# Fitting a nanobody to a charged helical site on an aldolase

A surface rich in charge poses a chemical problem: its side chains are already well solvated, and a binder must replace the water it displaces. This site, on an aldolase from Hyphomicrobiales, was largely helical, with acidic and basic residues surrounding a phenylalanine and several small side chains. All structures were computed, as was every judgment of whether binding rose, fell or held steady.

Target sequence: MSTFDKREDTFEKTFVHEEELQFRAEARRNKLLGLWAAEKLGKSPEQARIYANDLVAAETAANASQIVLERVIKDFQAAGVDQSEHQVRRMMDELLATATAEIKAGK

Starting nanobody: EVQLVESGGGLVQTGDSLRLSCAASGSTFNILIMAWFRQAPGKQRELVARVASRGSTKYADFAKVRFTISRDTAKQTVYLQMSSLRPEDTAVYYCAVIEDDVLYWGQGTQVTVSS

Predicted structure:
């Protein structure tokens, strides 16, 4: 490892962290949402992990959260889960804040 | 632990095309998102494009028209096809992946576009 400058390293990490933070936080938000939705759907722990990973994999460029929201709503409607679109949107917002906080805390 | 090997960078002229590749190895079965970032001298590293394992894509505004991201699931490889290159595209391009919410980075490949 070459010579280390603490100030420069901190500066570069801060800049990279903003883009990295957004990338990681959105992925984690979708994983957390998937685990929450899988619980409402009555899935086993292994099925919940698979469900959550599918949501992370469903992200799109145009409306990053819209496809994930629509997938959860469709699955809830098919299973008779009593959660409205508004409740799911609120959960998505709360989980993004949670994911962001966890990543900033080094988790 | 996922390891990323990038290739395809180089020196090209304005208007040229270039294809970057990044192969992932050592992964389990959970590479969920693959992405390209770039960092120009004196600038922050920025997202260029990303592709999810089910094929959905997202592009930065500057990349929407000129760049195409794709992945080959069998090879666990992500590509960035860059066309109509401009001097402002000069940067180190980094491959990144999300595996089970952990972010891994490649070493970077230099792309230089001369006028």
């Amino acid at each position: 490892m070459s010579t280390f400058d603490k100030r420069e390293d901190t500066f570069e990490k801060t800049f990279v962290h903003e883009e990295e933070l957004q990338f990681r936080a959105e992925a984690r938000r979708n994983k957390l949402l998937g685990l929450w939705a899988a619980e409402k759907l009555g899935k086993s722990p292994e099925q919940a992990r698979i469900y959550a990973n599918d949501l992370v994999a469903a992200e799109t460029a145009a409306n990053a959260s819209q496809i994930v929201l629509e997938r959860v709503i469709k699955d809830f409607q098919a299973a008779g889960v009593d959660q409205s679109e508004h409740q799911v949107r609120r959960m998505m917002d709360e989980l993004l804040a949670t994911a962001t906080a966890e990543i900033k805390a080094g988790k | 632990e996922v390891q990323l090997v990038e290739s395809g960078g180089g020196l090209v002229q304005t208007g040229d095309s270039l294809r970057l590749s990044c192969a992932a190895s050592g992964s389990t079965f959970n590479i969920l998102i693959m992405a390209w970032f770039r960092q120009a001298p004196g600038k922050q590293r920025e997202l260029v494009a990303r592709v999810a394992s089910r094929g959905s894509t997202k592009y930065a505004d500057f990349a929407k028209v000129r760049f195409t991201i794709s992945r080959d699931t069998a090879k666990q490889t992500v590509y960035l096809q860059m066309s109509s290159l401009r001097p402002e595209d000069t940067a180190v391009y980094y491959c990144a992946v999300i595996e089970d919410d952990v972010l891994y980075w490649g070493q970077g490949t230099q792309v230089t576009v001369s006028s």

Numbering runs sequentially along each chain, not by an antibody scheme. Mutated positions always belong to the binder.

## Step 1: I to T at position 33, L to F at position 103

I33, in CDR1, lay against target F23 and V56, and L103, in CDR3, against target E20, F23 and R24. Together the mutations were predicted to weaken binding, and no reliable pose emerged. Threonine may have been too small and polar for its hydrophobic partners.

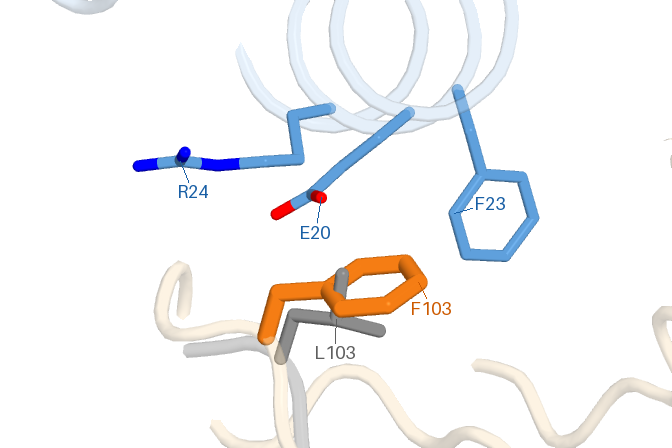
L to F at position 103 beside E20, F23 and R24, with the old side chain gray, the new one orange and target residues blue. Throughout, dashed lines are the polar contacts of just the one model drawn; only those that persist from model to model count as bonds in the text.

## Step 2: S to P at position 56, L to F at position 103

S56, in CDR2, touched target T60 and hydrogen-bonded to the backbone of target E59; L103 met target E20, F23 and R24. In the computational screen, this pair strengthened binding and became the running best. P56 kept only the T60 contact, while F103 retained leucine's partners. Proline may have stiffened the loop and phenylalanine broadened the packing. The result also cast suspicion on T33 in step 1.

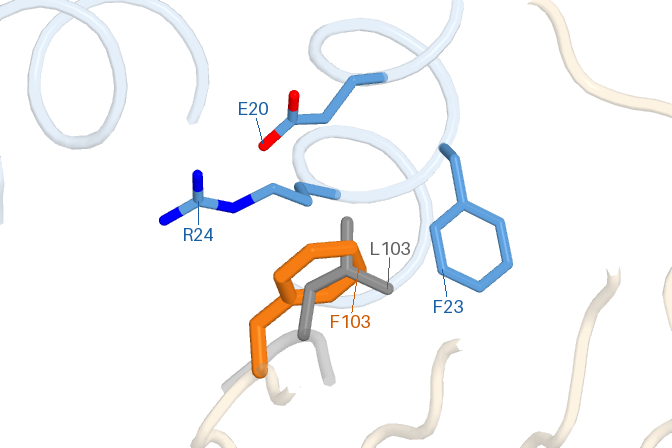
L to F at position 103 beside target E20, F23 and R24.

## Step 3: K to P at position 58, F to D at position 103

K58, in CDR2, rested on target A61, and F103 on target E20, F23 and R24. Introduced into the running best, the mutations loosened predicted binding. P58 shifted to target T60, and D103 formed a salt bridge with R24 but left E20 and F23. An exposed ion pair may have been poor compensation for aromatic packing.

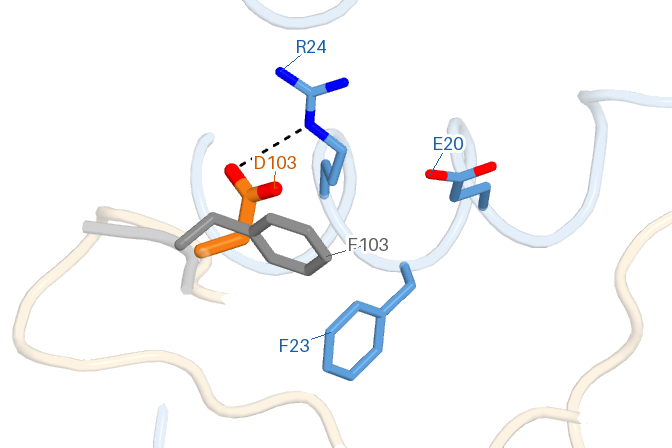
F to D at position 103 beside target E20, F23 and R24.

## Step 4: D to Y at position 100, F to N at position 103

D100, in CDR3, formed a salt bridge with target K31 and a hydrogen bond with target N53; F103 covered target E20, F23 and R24. Here computed binding fell sharply, without a dependable pose. Losing either the charge or the ring could have been responsible.

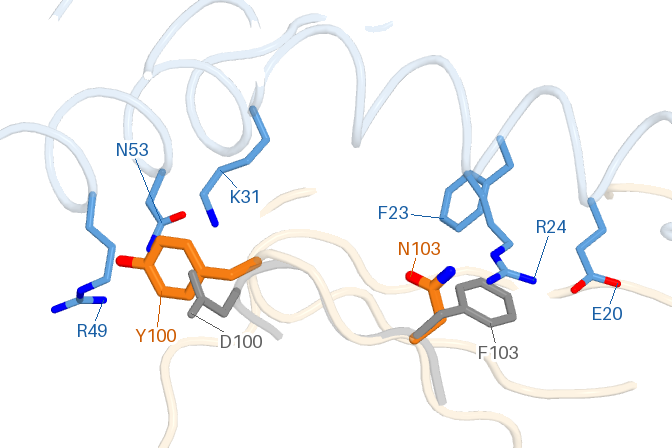
F to N at position 103 and D to Y at position 100, laid onto the earlier pose, with target E20, F23, R24, K31, R49 and N53.

## Step 5: I to A at position 98, F to N at position 103

I98, in CDR3, shared target F23 with F103. These mutations greatly weakened modelled binding and left the pose uncertain. Stripping nonpolar surface from both positions plausibly uncovered F23, although N103, also present in step 4, might have sufficed.

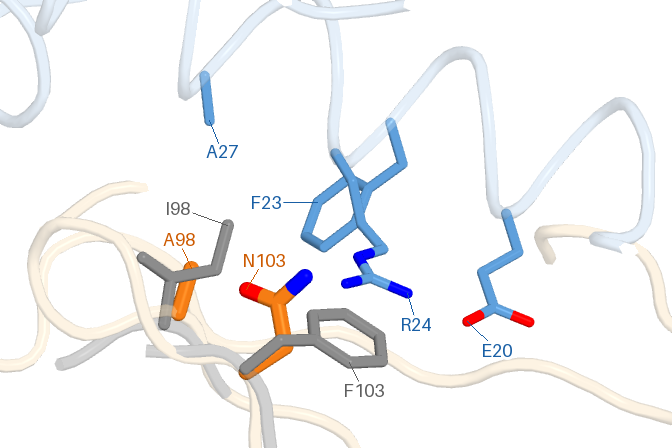
F to N at position 103 and I to A at position 98, laid onto the earlier pose, with target E20, F23, R24 and A27.

## Step 6: N to D at position 30, K to R at position 58

N30, in CDR1, had no stable partner, and K58 touched target A61. The screen predicted stronger binding, and both mutations were kept. D30 also lacked a partner, but R58 lay against target T60 and hydrogen-bonded to the A61 backbone, while binder R50 and A52 gained contact with T60. Arginine's multiple hydrogen-bond donors probably suited the exposed backbone, though an indirect contribution from D30 remained possible.

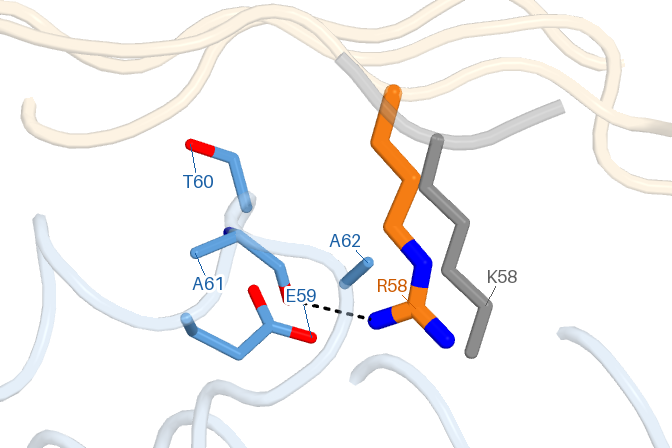
K to R at position 58 beside target E59, T60, A61 and A62.

## Step 7: R to Q at position 58, I to T at position 98

R58 held target T60 and the A61 backbone, and I98 touched target F23. Built into the running best, the pair loosened predicted binding severely. No trustworthy pose remained to distinguish the loss of arginine from the change beside F23.

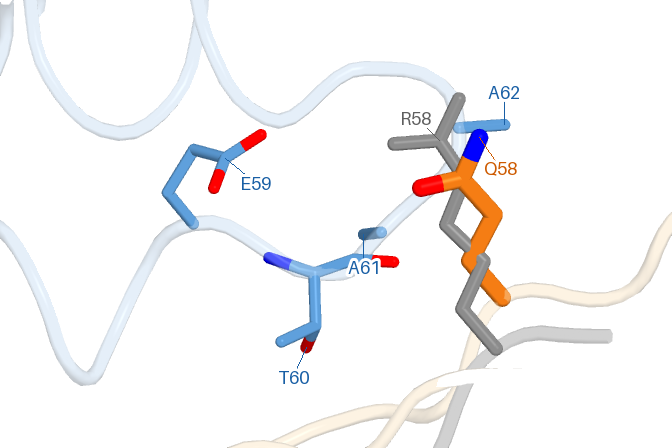
R to Q at position 58 beside target E59, T60, A61 and A62.

## Step 8: R to N at position 54, I to S at position 98

Binder R54, in CDR2, formed a salt bridge with target D54, and I98 met target F23. Here expected binding dropped steeply, and the pose was unreliable. Weakening separate parts of the interface at once may have been too costly.

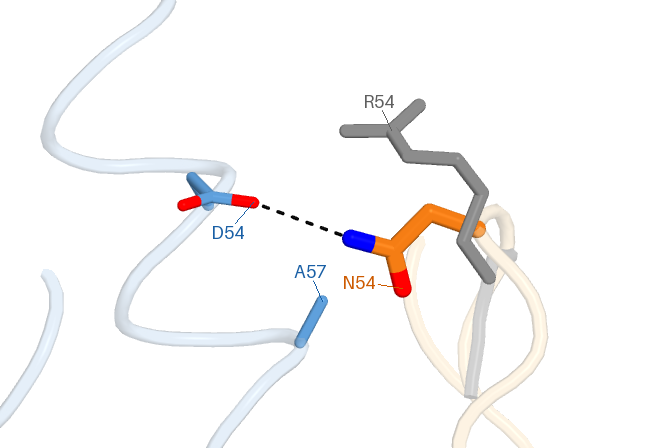
R to N at position 54 beside target D54 and A57.

## Step 9: R to I at position 50, I to P at position 98

R50, in CDR2, lay across target F23, E59 and T60, pairing its charge with E59; I98 also touched F23. These mutations made modelled binding much weaker, with no credible pose. Proline may have distorted CDR3, or branched isoleucine fitted poorly at position 50.

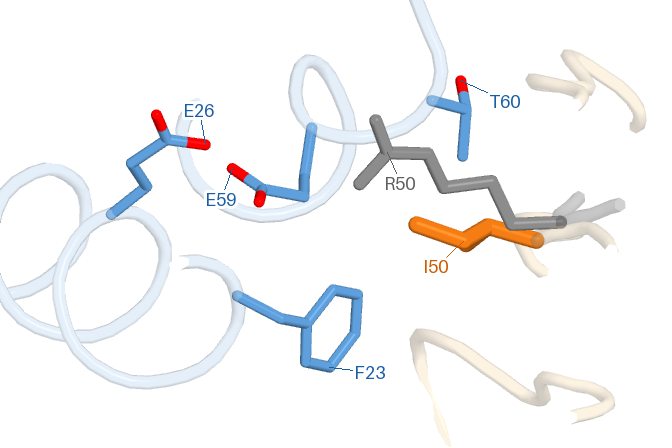
R to I at position 50 beside target F23, E26, E59 and T60.

## Step 10: R to Q at position 58, I to M at position 98

R58 engaged target T60 and the A61 backbone, and I98 target F23. The screen predicted weaker binding. Q58 touched A61 without the hydrogen bond, and M98 moved from F23 to target A27 and V56. New contacts elsewhere apparently failed to compensate.

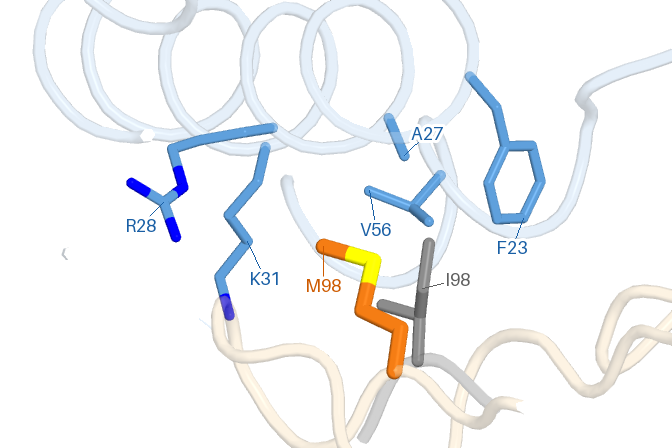
I to M at position 98 among target F23, A27, R28, K31 and V56.

## Step 11: R to K at position 58, D to S at position 100

R58 hydrogen-bonded to the target's A61 backbone, and D100 paired with target K31. Placed in the running best, the mutations loosened computed binding. K58 touched only target T60, and S100 reduced the salt bridge to a hydrogen bond. Either loss could have mattered.

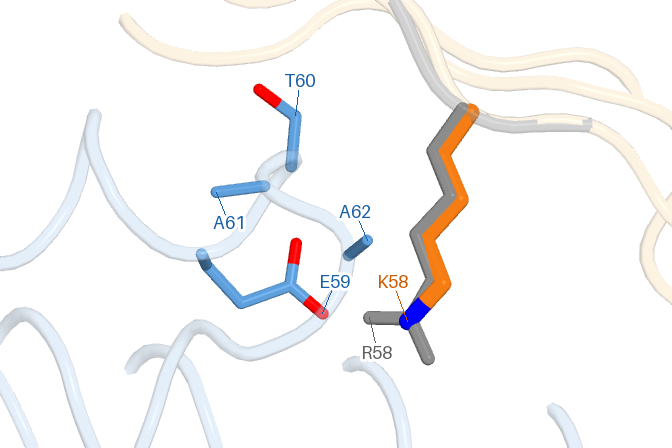
R to K at position 58 beside target E59, T60, A61 and A62.

## Step 12: R to S at position 50, A to G at position 52

R50 spanned target F23, E59 and T60, and nearby A52 touched target A57 and T60. Here predicted binding rose, giving a new running best. S50 kept the F23 contact, the G52 backbone hydrogen-bonded to T60, and binder R58 took up a salt bridge with E59. Framework L47 also reached F23. Smaller side chains seemingly let this face settle closer.

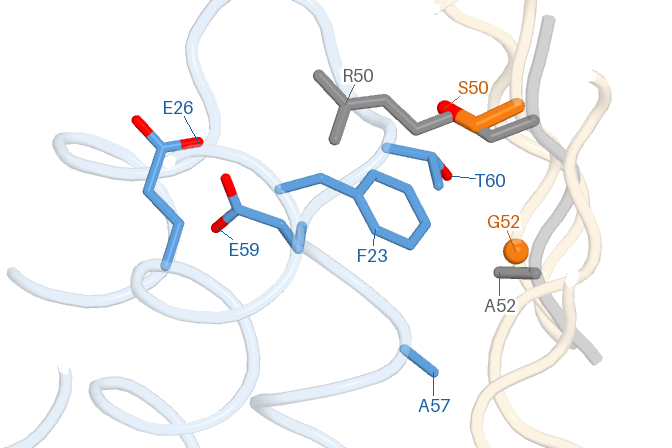
R to S at position 50 and A to G at position 52 beside target F23, E26, A57, E59 and T60.

## Step 13: S to R at position 50, D to N at position 100

S50 touched target F23, while D100 bound target K31 and N53. These mutations weakened modelled binding. R50 formed salt bridges with target E26 and E59, but N100 kept only a hydrogen bond to K31. The lost charge, renewed crowding at position 50, or both may have outweighed the gains.

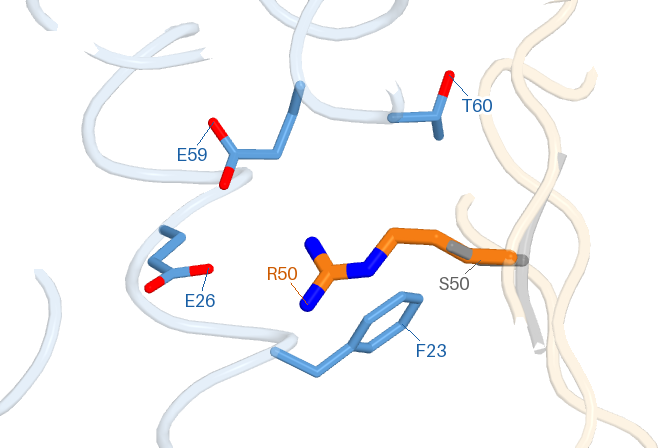
S to R at position 50 beside target F23, E26, E59 and T60.

## Step 14: R to M at position 54, T to H at position 57

Binder R54 paired with target D54, whereas T57, also in CDR2, only grazed target T60. The screen predicted weaker binding. M54 found no lasting partner and H57 remained marginal, so the lost interaction with D54 was a plausible cause.

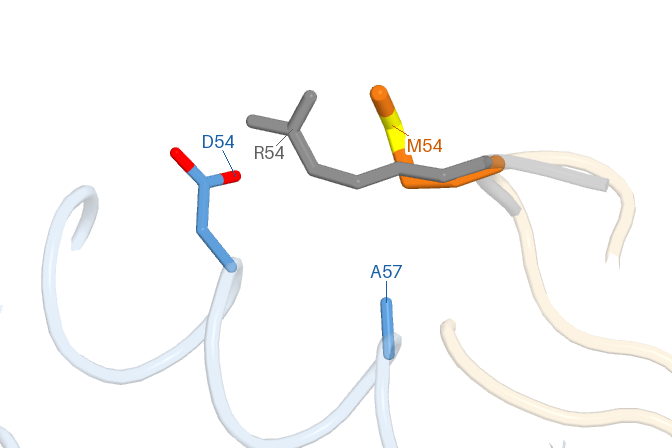
R to M at position 54 beside target D54 and A57.

## Step 15: S to V at position 53, I to S at position 98

S53, in CDR2, brushed target A57, and I98 touched target F23. Added to the running best, the mutations tightened predicted binding and were retained. V53 still only brushed A57, and S98 had no stable partner, so local contacts did not explain the gain. Framework Q44 and R45 gained hydrogen bonds with target E18 and H17, respectively, suggesting a shifted pose. Unlike in step 8, serine at position 98 was tolerated, perhaps because binder L47 now helped cover F23.

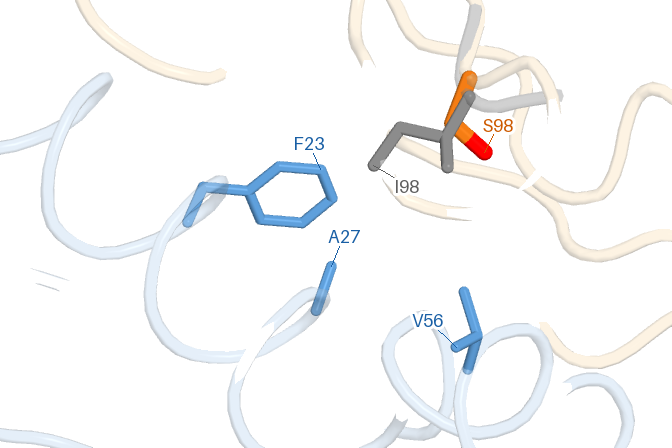
I to S at position 98 beside target F23, A27 and V56.

## Step 16: S to R at position 50, R to Y at position 58

S50 touched target F23 and T60. R58 by now reached target F23 and the stretch from E59 to A62, combining packing, hydrogen bonds and a salt bridge. Here computed binding fell sharply, and no reliable pose emerged. Tyrosine could not supply the charge, and R50 probably crowded the same region.

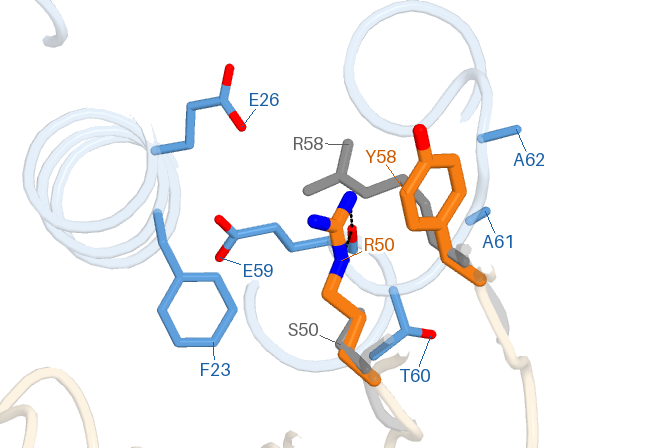
R to Y at position 58 and S to R at position 50 beside target F23, E26, E59, T60, A61 and A62.

## Step 17: L to T at position 32, R to N at position 54

L32, in CDR1, lay against target N53 and V56, and binder R54 paired with target D54. These mutations left modelled binding about the same and were not adopted. T32 touched target V56 and A57, while N54 only grazed D54 and A57. The salt bridge therefore appeared dispensable in this setting, which qualified the reading of step 14.

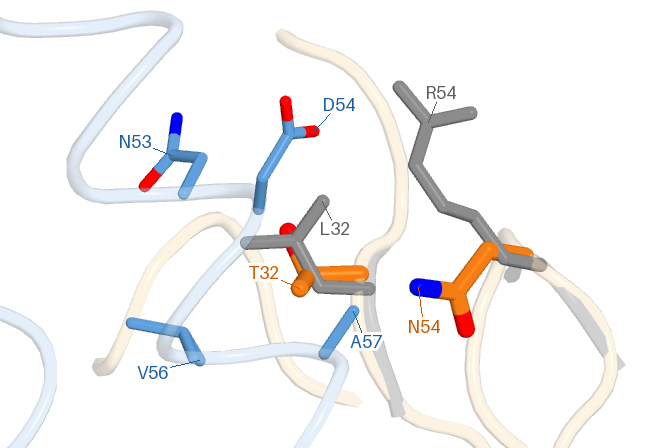
L to T at position 32 and R to N at position 54 beside target N53, D54, V56 and A57.

## What the target wanted from a binder

The best design came from step 15 and carried D30, S50, G52, V53, P56, R58, S98 and F103. It was predicted to bind far better than the starting nanobody, through a confidently modelled interface.

Final nanobody: EVQLVESGGGLVQTGDSLRLSCAASGSTFDILIMAWFRQAPGKQRELVASVGVRGPTRYADFAKVRFTISRDTAKQTVYLQMSSLRPEDTAVYYCAVSEDDVFYWGQGTQVTVSS

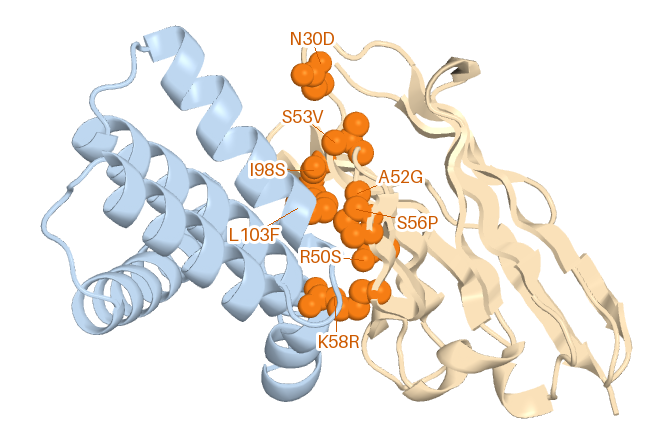
The final complex, with the target pale blue, the binder pale orange and side chains that differ from the start as orange spheres.

Because mutations came in pairs, individual preferences remained inferences. The predictions favored nonpolar cover for target F23, supplied by binder I33, F37, L47 and F103. They favored arginine at binder position 58 against target E59 to A62, with small residues at positions 50 and 52 and proline at 56. Binder aspartates at 100 and 101 complemented target K31 and R28, although 101 was never varied. Positions 32, 54 and 98 showed some tolerance, depending on context.

The predictions argued against polar replacements at binder positions 33 and 103, neutralizing D100, replacing R58 even with lysine, and restoring bulk at position 50. New salt bridges did not guarantee improvement; the favored designs combined well-placed charges with close packing around target F23 and T60.